Side-chain preferences of a minibinder modelled against YtkD

The starting design is a helical minibinder of 66 residues that rests its second and third helices mainly against strands near the N-terminus of its target, the nucleoside triphosphatase YtkD from Cytobacillus. All structures and outcomes described here come from computation, and none reflects a measured affinity.

Target sequence: MEYFIDQNGNRVALSFNEEGFEMEPRHVLVLCKKGDDWLLTNHKERGWEFPGGKAEEGEDIYTAAKREVKEETGAVLSSIEHIGTYQVMEKHRSFIKAIMFAEVDYLQKVDHYFETDGPKWVAINQLMREIHQPNYSFIMKDRVVERSVAYLQNRLK

Starting binder sequence: DDEDDDAAFERVLARALRELDGYGPDVDDFDFRFAYYLMRAAGLSERNQQRFLRIVFRRVEELRAQ

The predicted pose of the binder on its target:
């Protein structure tokens, strides 16, 4: 279990061991890649970020991840793995979020991207340099993304 | 210097816990960025930052249960 404070002053607990959380995650953050590129989406209000969102009633986190990625990027996934979980403890509520790792099969043309303006590819070796640009979402600037990318890079060596 | 890390940890932790205890059951009104600033300004090692946050988070739950 790792602990930190996010940019909004919220307490965060993060684990890449799925044990240790009493409630199941109801939100997903999906680290999508194809080859040497990450897949991001341009949220209309927040900017560039990994795809994600809240699971619908009765929807498991794997189905939610596939749906959110397709809605926000048009991507169809060839694999998906639950690699970690984190809790954000706000003043009056908390959220438990699943960190998912996905491989992209292909991009499908879609009519619209809902809450986003569609996808882009960012080279794996450039993401952490670009993440601090003003047009990147605050979500990307959080330690959760930094730790998740580092975790995956250490696994894939 | 690394020799001061545990001493700085104890000093910063005592300060943070004293501030939290002042809130009592109203601890949800505490600004955790203040605790974060205390920890960072002291230059704690990663190990002692994690110990600090773990203890602070636990104290919050204790105060909320009063």

From helix 2, the binder's F32 lies against the target's I5 and R11, with R33 over target G9 and Y36 beside target I5. From helix 3, Q50, L53, R54 and F57 gather around target Y3, while V60, E61 and R64 face target R11. Binder D29 and E46 add salt bridges to the target's K91 and R143, respectively. Each candidate mutates the working design, meaning the best binder so far, and is compared with it.

The first candidate changes Y to R at position 36, where the tyrosine rests against target I5. If this mutation were made, binding would probably improve. The arginine keeps the I5 contact and adds hydrogen bonds to the backbone of target I5 and D6, plausibly because its long stem can cover the isoleucine while its tip donates to carbonyl oxygens. The gain comes despite binder E46 now lying near the like-charged target E2. R36 enters the working design.

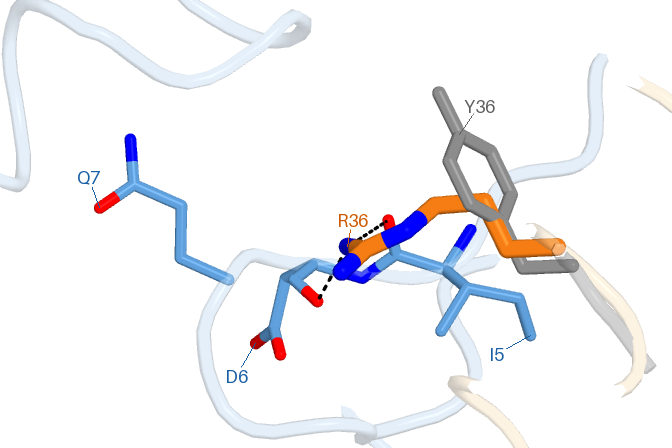
Y to R at position 36 beside target I5, D6 and Q7, with the old side chain gray, the new one orange and target residues blue. Here and below, any dashes link polar atoms that lie close in one sampled model; only those that persist from model to model count as bonds in the text.

The next candidate changes D to H at position 28, a loop residue that only grazes target K91. Applied to this binder, the mutation is predicted to be highly detrimental, and it is not kept. No reliable placement on the target emerges. Losing a negative charge near the lysine may matter, although so faint a contact hardly explains the size of the effect.

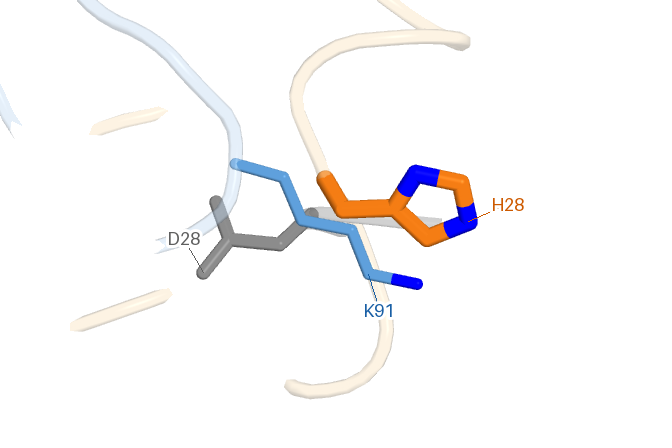
D to H at position 28 near target K91, with the candidate overlaid on the earlier pose.

At position 60, where valine leans on target R11, the mutation is V to A. In the model it seems not to matter for binding. The alanine scarcely reaches R11, while binder D28 gains a salt bridge to that arginine. Either the valine contributes little or the new bridge compensates. The working design retains V60.

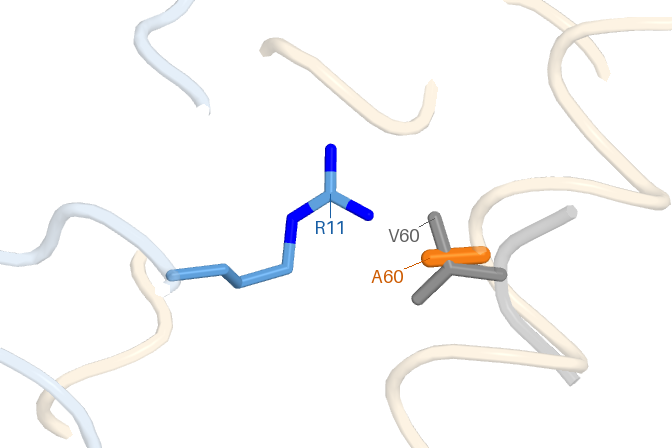
V to A at position 60 beside target R11.

Another candidate combines R to N at position 33, L to I at position 53 and F to E at position 57. The arginine touches target G9, the leucine target Y3, F4 and I5, and the phenylalanine target Y3, I5, R11 and M89. Assessed against the target, it shows a large predicted loss in affinity and is discarded. The complex cannot be modelled with confidence. Placing a carboxylate among largely nonpolar groups is a plausible cause, but the mutations cannot be separated.

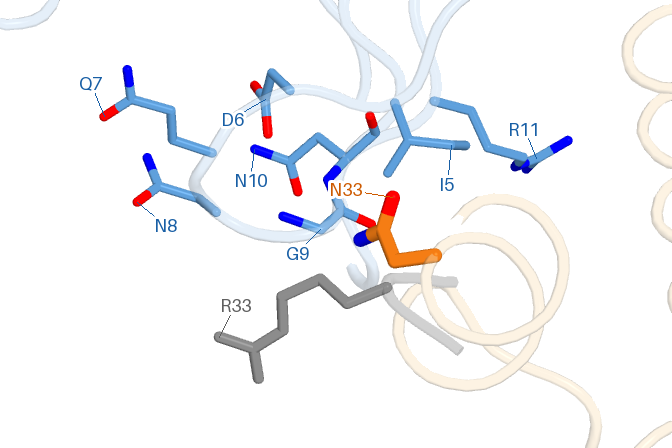
R to N at position 33 near target I5 through R11, with the candidate overlaid on the earlier pose.

Next come R to Y at position 36, Q to F at position 50 and R to A at position 54. R36 bonds to the backbone of target I5 and D6, Q50 touches target E2 and Y3 and bonds to the Y3 backbone, and R54 lies against Y3. If these mutations were made, binding would probably be severely compromised, so none is adopted. No dependable pose results. Since the starting design docks with Y36, suspicion falls on the other two, and a phenylalanine side chain cannot supply the glutamine's hydrogen bond.

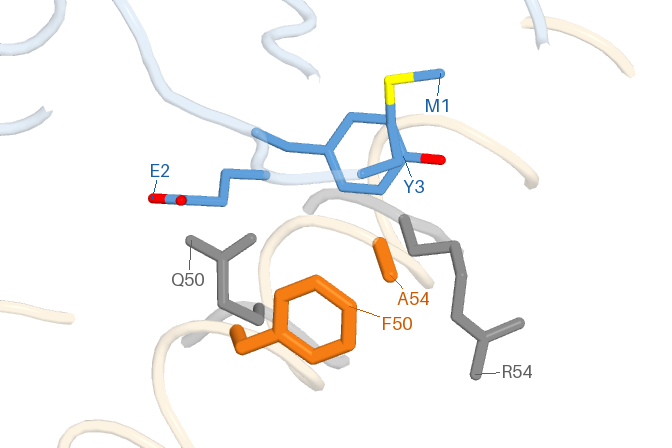
Q to F at position 50 and R to A at position 54, with target M1, E2 and Y3.

The following candidate pairs F to V at position 32 with R to N at position 36. Both original residues touch target I5, with F32 also meeting R11 and R36 bonding to the target backbone. The pair is predicted to be strongly detrimental to binding and is set aside. The binder's position becomes uncertain, perhaps because both replacements are too short to cover I5 as before.

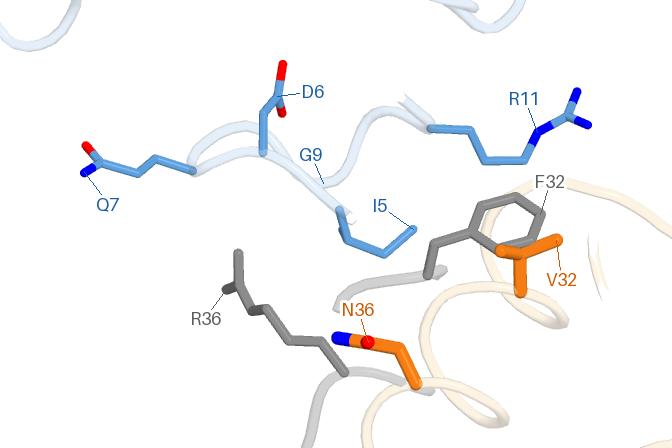
F to V at position 32 and R to N at position 36, near target I5, D6 and R11.

Helix 3 then receives Q to H at position 50, R to Y at position 54 and E to D at position 61. Q50 and R54 flank target Y3, and E61 forms a salt bridge with target R11. Together the mutations seem to hurt modelled binding badly, and they are dropped. The prediction settles on no trustworthy arrangement. New rings might crowd Y3, and the shorter acid might miss R11.

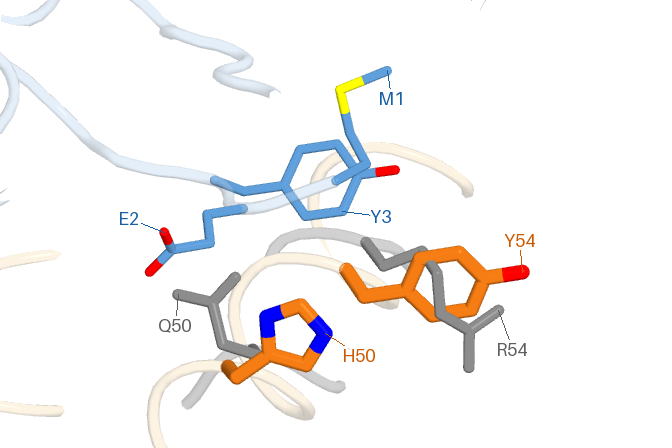
Q to H at position 50 and R to Y at position 54, with target M1, E2 and Y3.

A further candidate carries F to G at position 32, R to Y at position 36 and Q to E at position 50, replacing residues that cover target I5 and R11 and bond to the backbone at Y3, I5 and D6. Its computed affinity falls steeply, and the working design stands. No credible pose is found. Glycine removes a large nonpolar surface and may loosen helix 2, while glutamate would bring negative charge toward target E2; either could contribute.

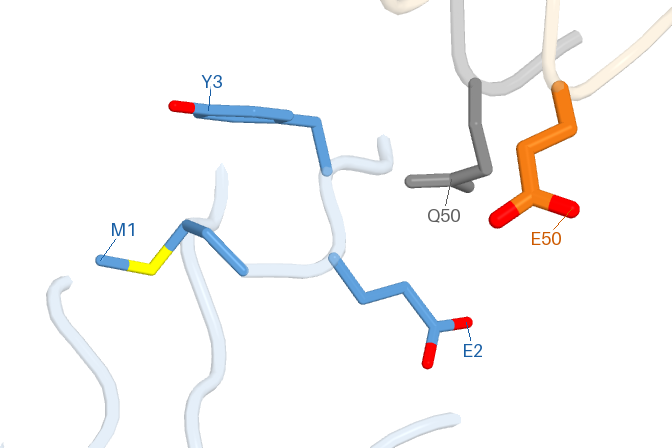
Q to E at position 50 beside target M1, E2 and Y3.

Position 33, whose arginine lies over target G9, is now mutated alone, from R to Y. If this change were made, binding would probably be weaker, so R33 stays. The tyrosine touches target Q7, N8 and G9 and hydrogen bonds to the backbone of Q7 and G9. These added contacts do not explain the decline, and they show that a richer contact pattern need not mean a better prediction.

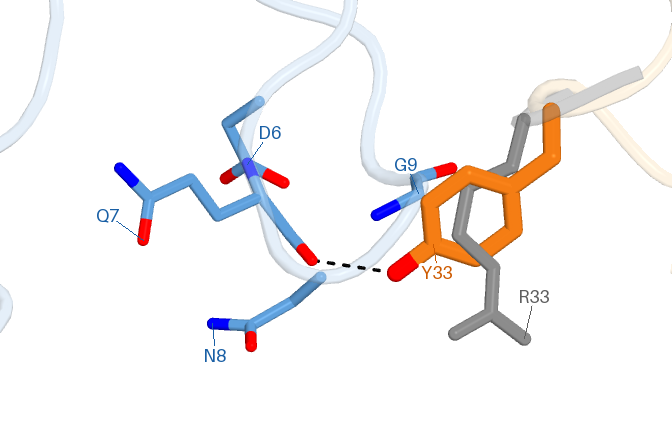
R to Y at position 33 beside target D6, Q7, N8 and G9.

The next mutation is R to E at position 47, a helix 3 residue with no consistent target contact. Applied to this binder, it is predicted to be very harmful to binding and is rejected. The model no longer places the binder with assurance. Direct contacts offer no explanation, although reversing a charge next to binder E46 could disturb the helix or its approach to target E2.

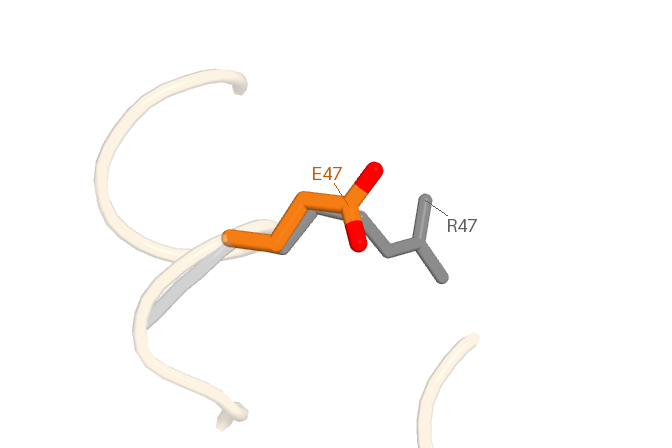
R to E at position 47, overlaid on the earlier pose, with no target residue close enough to draw.

At position 57 the mutation is F to V, replacing a ring that touches target Y3, I5, R11 and M89. It appears to hurt predicted binding greatly and is not retained. No well-defined complex remains. Valine is still hydrophobic, so this single substitution suggests that the site also needs the reach and shape of phenylalanine.

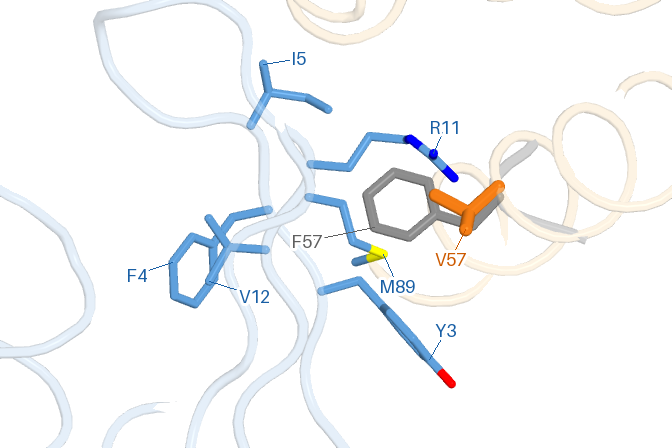
F to V at position 57 among target Y3, I5, R11 and M89, with the candidate overlaid on the earlier pose.

Another candidate combines E to P at position 3, A to V at position 16 and R to K at position 54. The first two sit in helix 1 without steady target contacts, while R54 rests against target Y3. Evaluated against the target, it gives a predicted gain in affinity, and all three mutations join the working design. K54 still meets Y3, and P3 and V16 make no lasting contact. The contacts leave the gain unexplained, and no single mutation can take the credit.

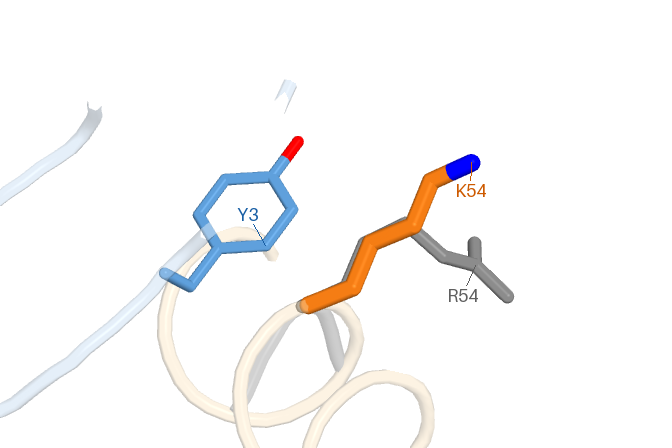
R to K at position 54 beside target Y3.

The following pair is R to Q at position 33 and R to A at position 36. R33 now touches target N8 and G9, and R36 still bonds to the backbone of target I5 and D6. If both were mutated, binding would probably be compromised, so the arginines remain. Q33 touches G9 and bonds to the Q7 backbone, whereas A36 keeps the I5 contact without any hydrogen bond. Losing the bonds from position 36 is a likely contributor, though position 33 may share the cost.

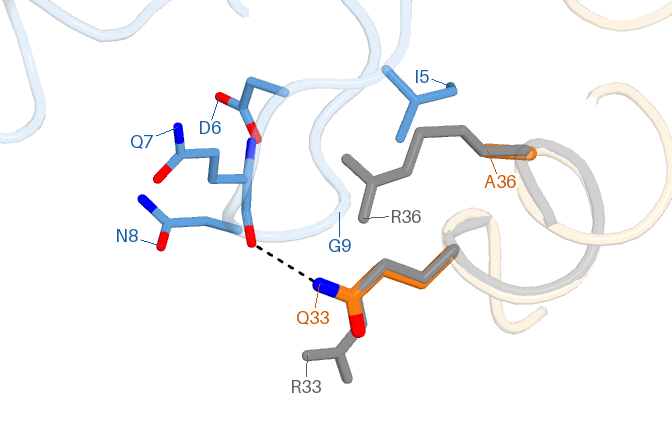
R to Q at position 33 and R to A at position 36, along target I5 through G9.

D to H at position 28 returns on the updated working design, where the aspartate lies against target K91. Here it is predicted to be severely detrimental and is not adopted. The binder shifts on the target, and H28 has no stable contact. The acid may help to hold this loop near the basic target residues K91 and R11.

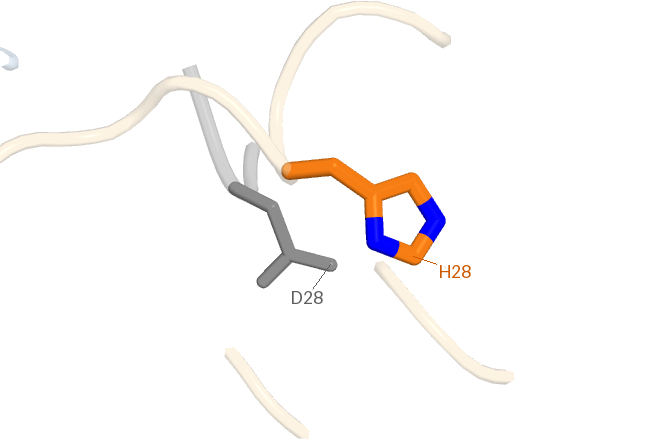
D to H at position 28, with the old binder overlaid on the new pose and no target residue close enough to draw.

The next candidate changes L to V at position 53, where leucine touches target Y3 and I5. This seems to damage modelled binding heavily, and L53 is retained. The valine meets Y3 and F4 but loses I5. Binder F57 also loses target M89, while binder F32 gains target G9 and binder R36 gains packing against target D6 and Q7. The shorter, branched side chain probably makes the helices settle differently, at a cost the new contacts do not repay.

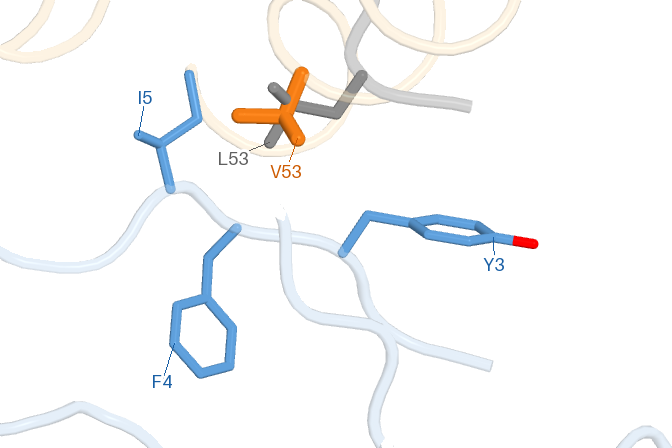
L to V at position 53 beside target Y3, F4 and I5.

F to V at position 32 is then paired with L to A at position 53. Both original residues touch target I5, with F32 also reaching R11 and L53 reaching Y3. This candidate shows a large computed loss in affinity and is discarded. Its docking is unresolved, plausibly because shrinking both side chains strips away much of the cover over I5.

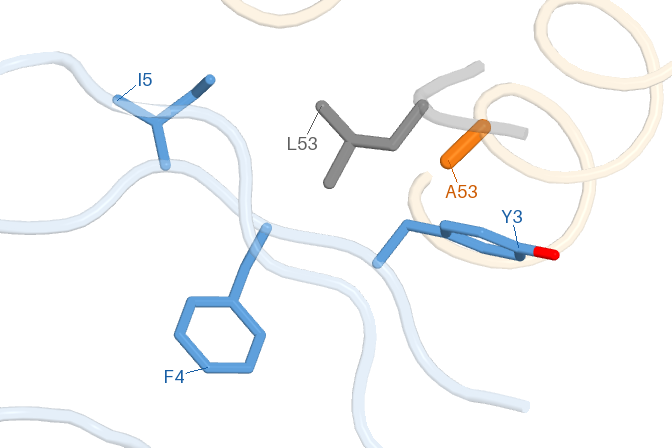
L to A at position 53 beside target Y3, F4 and I5.

Another pairing is D to H at position 28 with R to E at position 64. D28 touches target K91, and R64 sits close to the like-charged target R11. If these mutations were made, binding would probably improve, and both enter the working design. H28 rests against K91, while E64 forms a salt bridge with R11 and binder E61 loses its own. Because H28 alone fares poorly on the same background, the rescue points to E64, which presumably turns repulsion into attraction. Whether the histidine adds anything remains unknown.

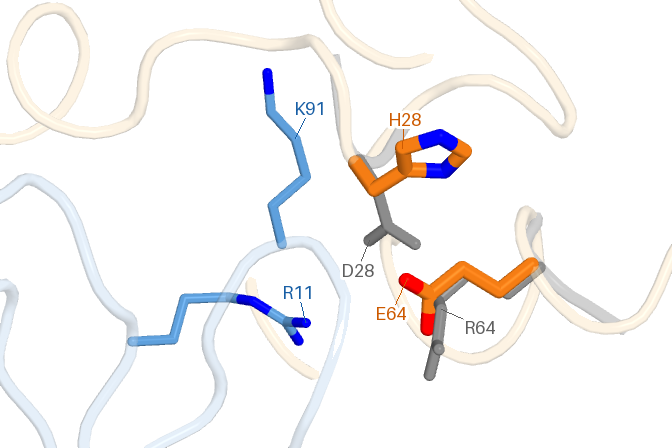
D to H at position 28 and R to E at position 64, with target K91 and R11.

The next candidate carries H to Y at position 28, F to Q at position 32 and F to W at position 57. H28 touches target K91, F32 target I5 and R11, and F57 target Y3, I5, R11, V12 and M89. The combination is predicted to be highly unfavorable for binding and is not kept. No convincing pose is obtained. Tryptophan may overfill its site, and glutamine offers I5 a poorer nonpolar partner, but neither effect is isolated.

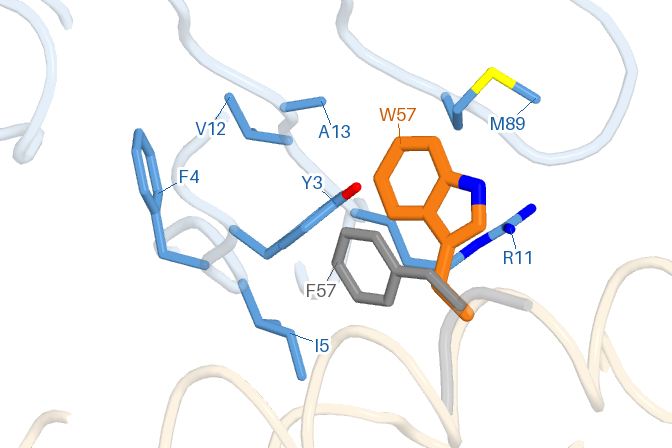
F to W at position 57 among target Y3, I5, R11, V12 and M89.

A further combination is R to Y at position 36, Q to A at position 50 and F to Y at position 57. R36 and Q50 bond to the target backbone, and F57 sits between target Y3, I5, R11, V12 and M89. These mutations seem to hurt predicted binding severely and are rejected. The binder cannot be placed reliably. Both backbone anchors are replaced at once, and the added hydroxyl at position 57 may fit poorly in a nonpolar site.

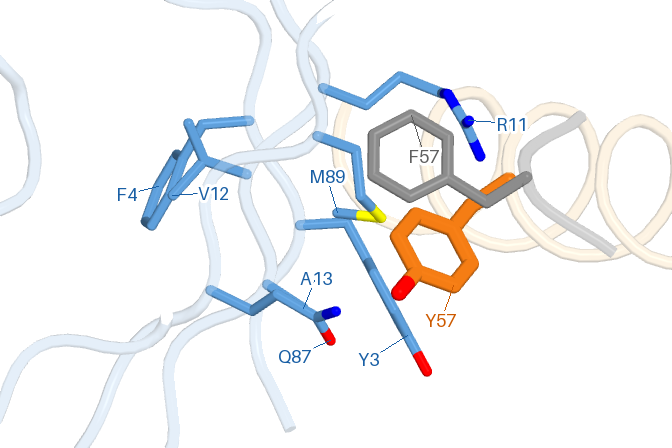
F to Y at position 57 near target Y3, R11, Q87 and M89.

The best design overall carries E to P at position 3, A to V at position 16, D to H at position 28, Y to R at position 36, R to K at position 54 and R to E at position 64. Its interface is modelled with confidence, and it is predicted to bind far better than the starting design.

Final binder sequence: DDPDDDAAFERVLARVLRELDGYGPDVHDFDFRFARYLMRAAGLSERNQQRFLKIVFRRVEELEAQ

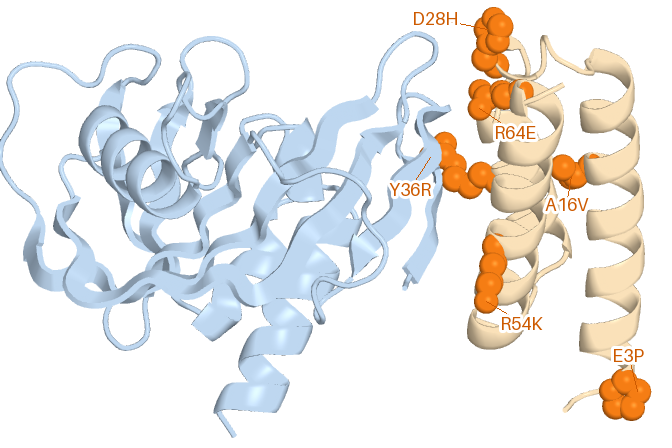
The whole final complex, with the target pale blue, the binder pale orange and side chains that differ from the start as orange spheres.

The predictions favor a binder that covers the target's Y3, I5 and M89 with well-fitted nonpolar side chains. Phenylalanine at position 57 and leucine at position 53 have the clearest support, since valine at either is very costly by itself. F32 appears to complete this core, although it is only ever mutated in combination. Around the core, the models favor hydrogen bonds to the target backbone, from arginine at position 36 to I5 and D6 and, on less direct evidence, from glutamine at position 50 to Y3. Position 54 accommodates lysine or arginine against target Y3, and position 60 tolerates alanine.

At the edges, the predictions favor complementary charge, with glutamate at position 64 facing target R11, and with D29 and E46, which are never varied, facing target K91 and R143. They disfavor shrinking the core, tyrosine in place of R33, a charge reversal at position 47 despite its lack of steady contact, and histidine at position 28 unless E64 accompanies it.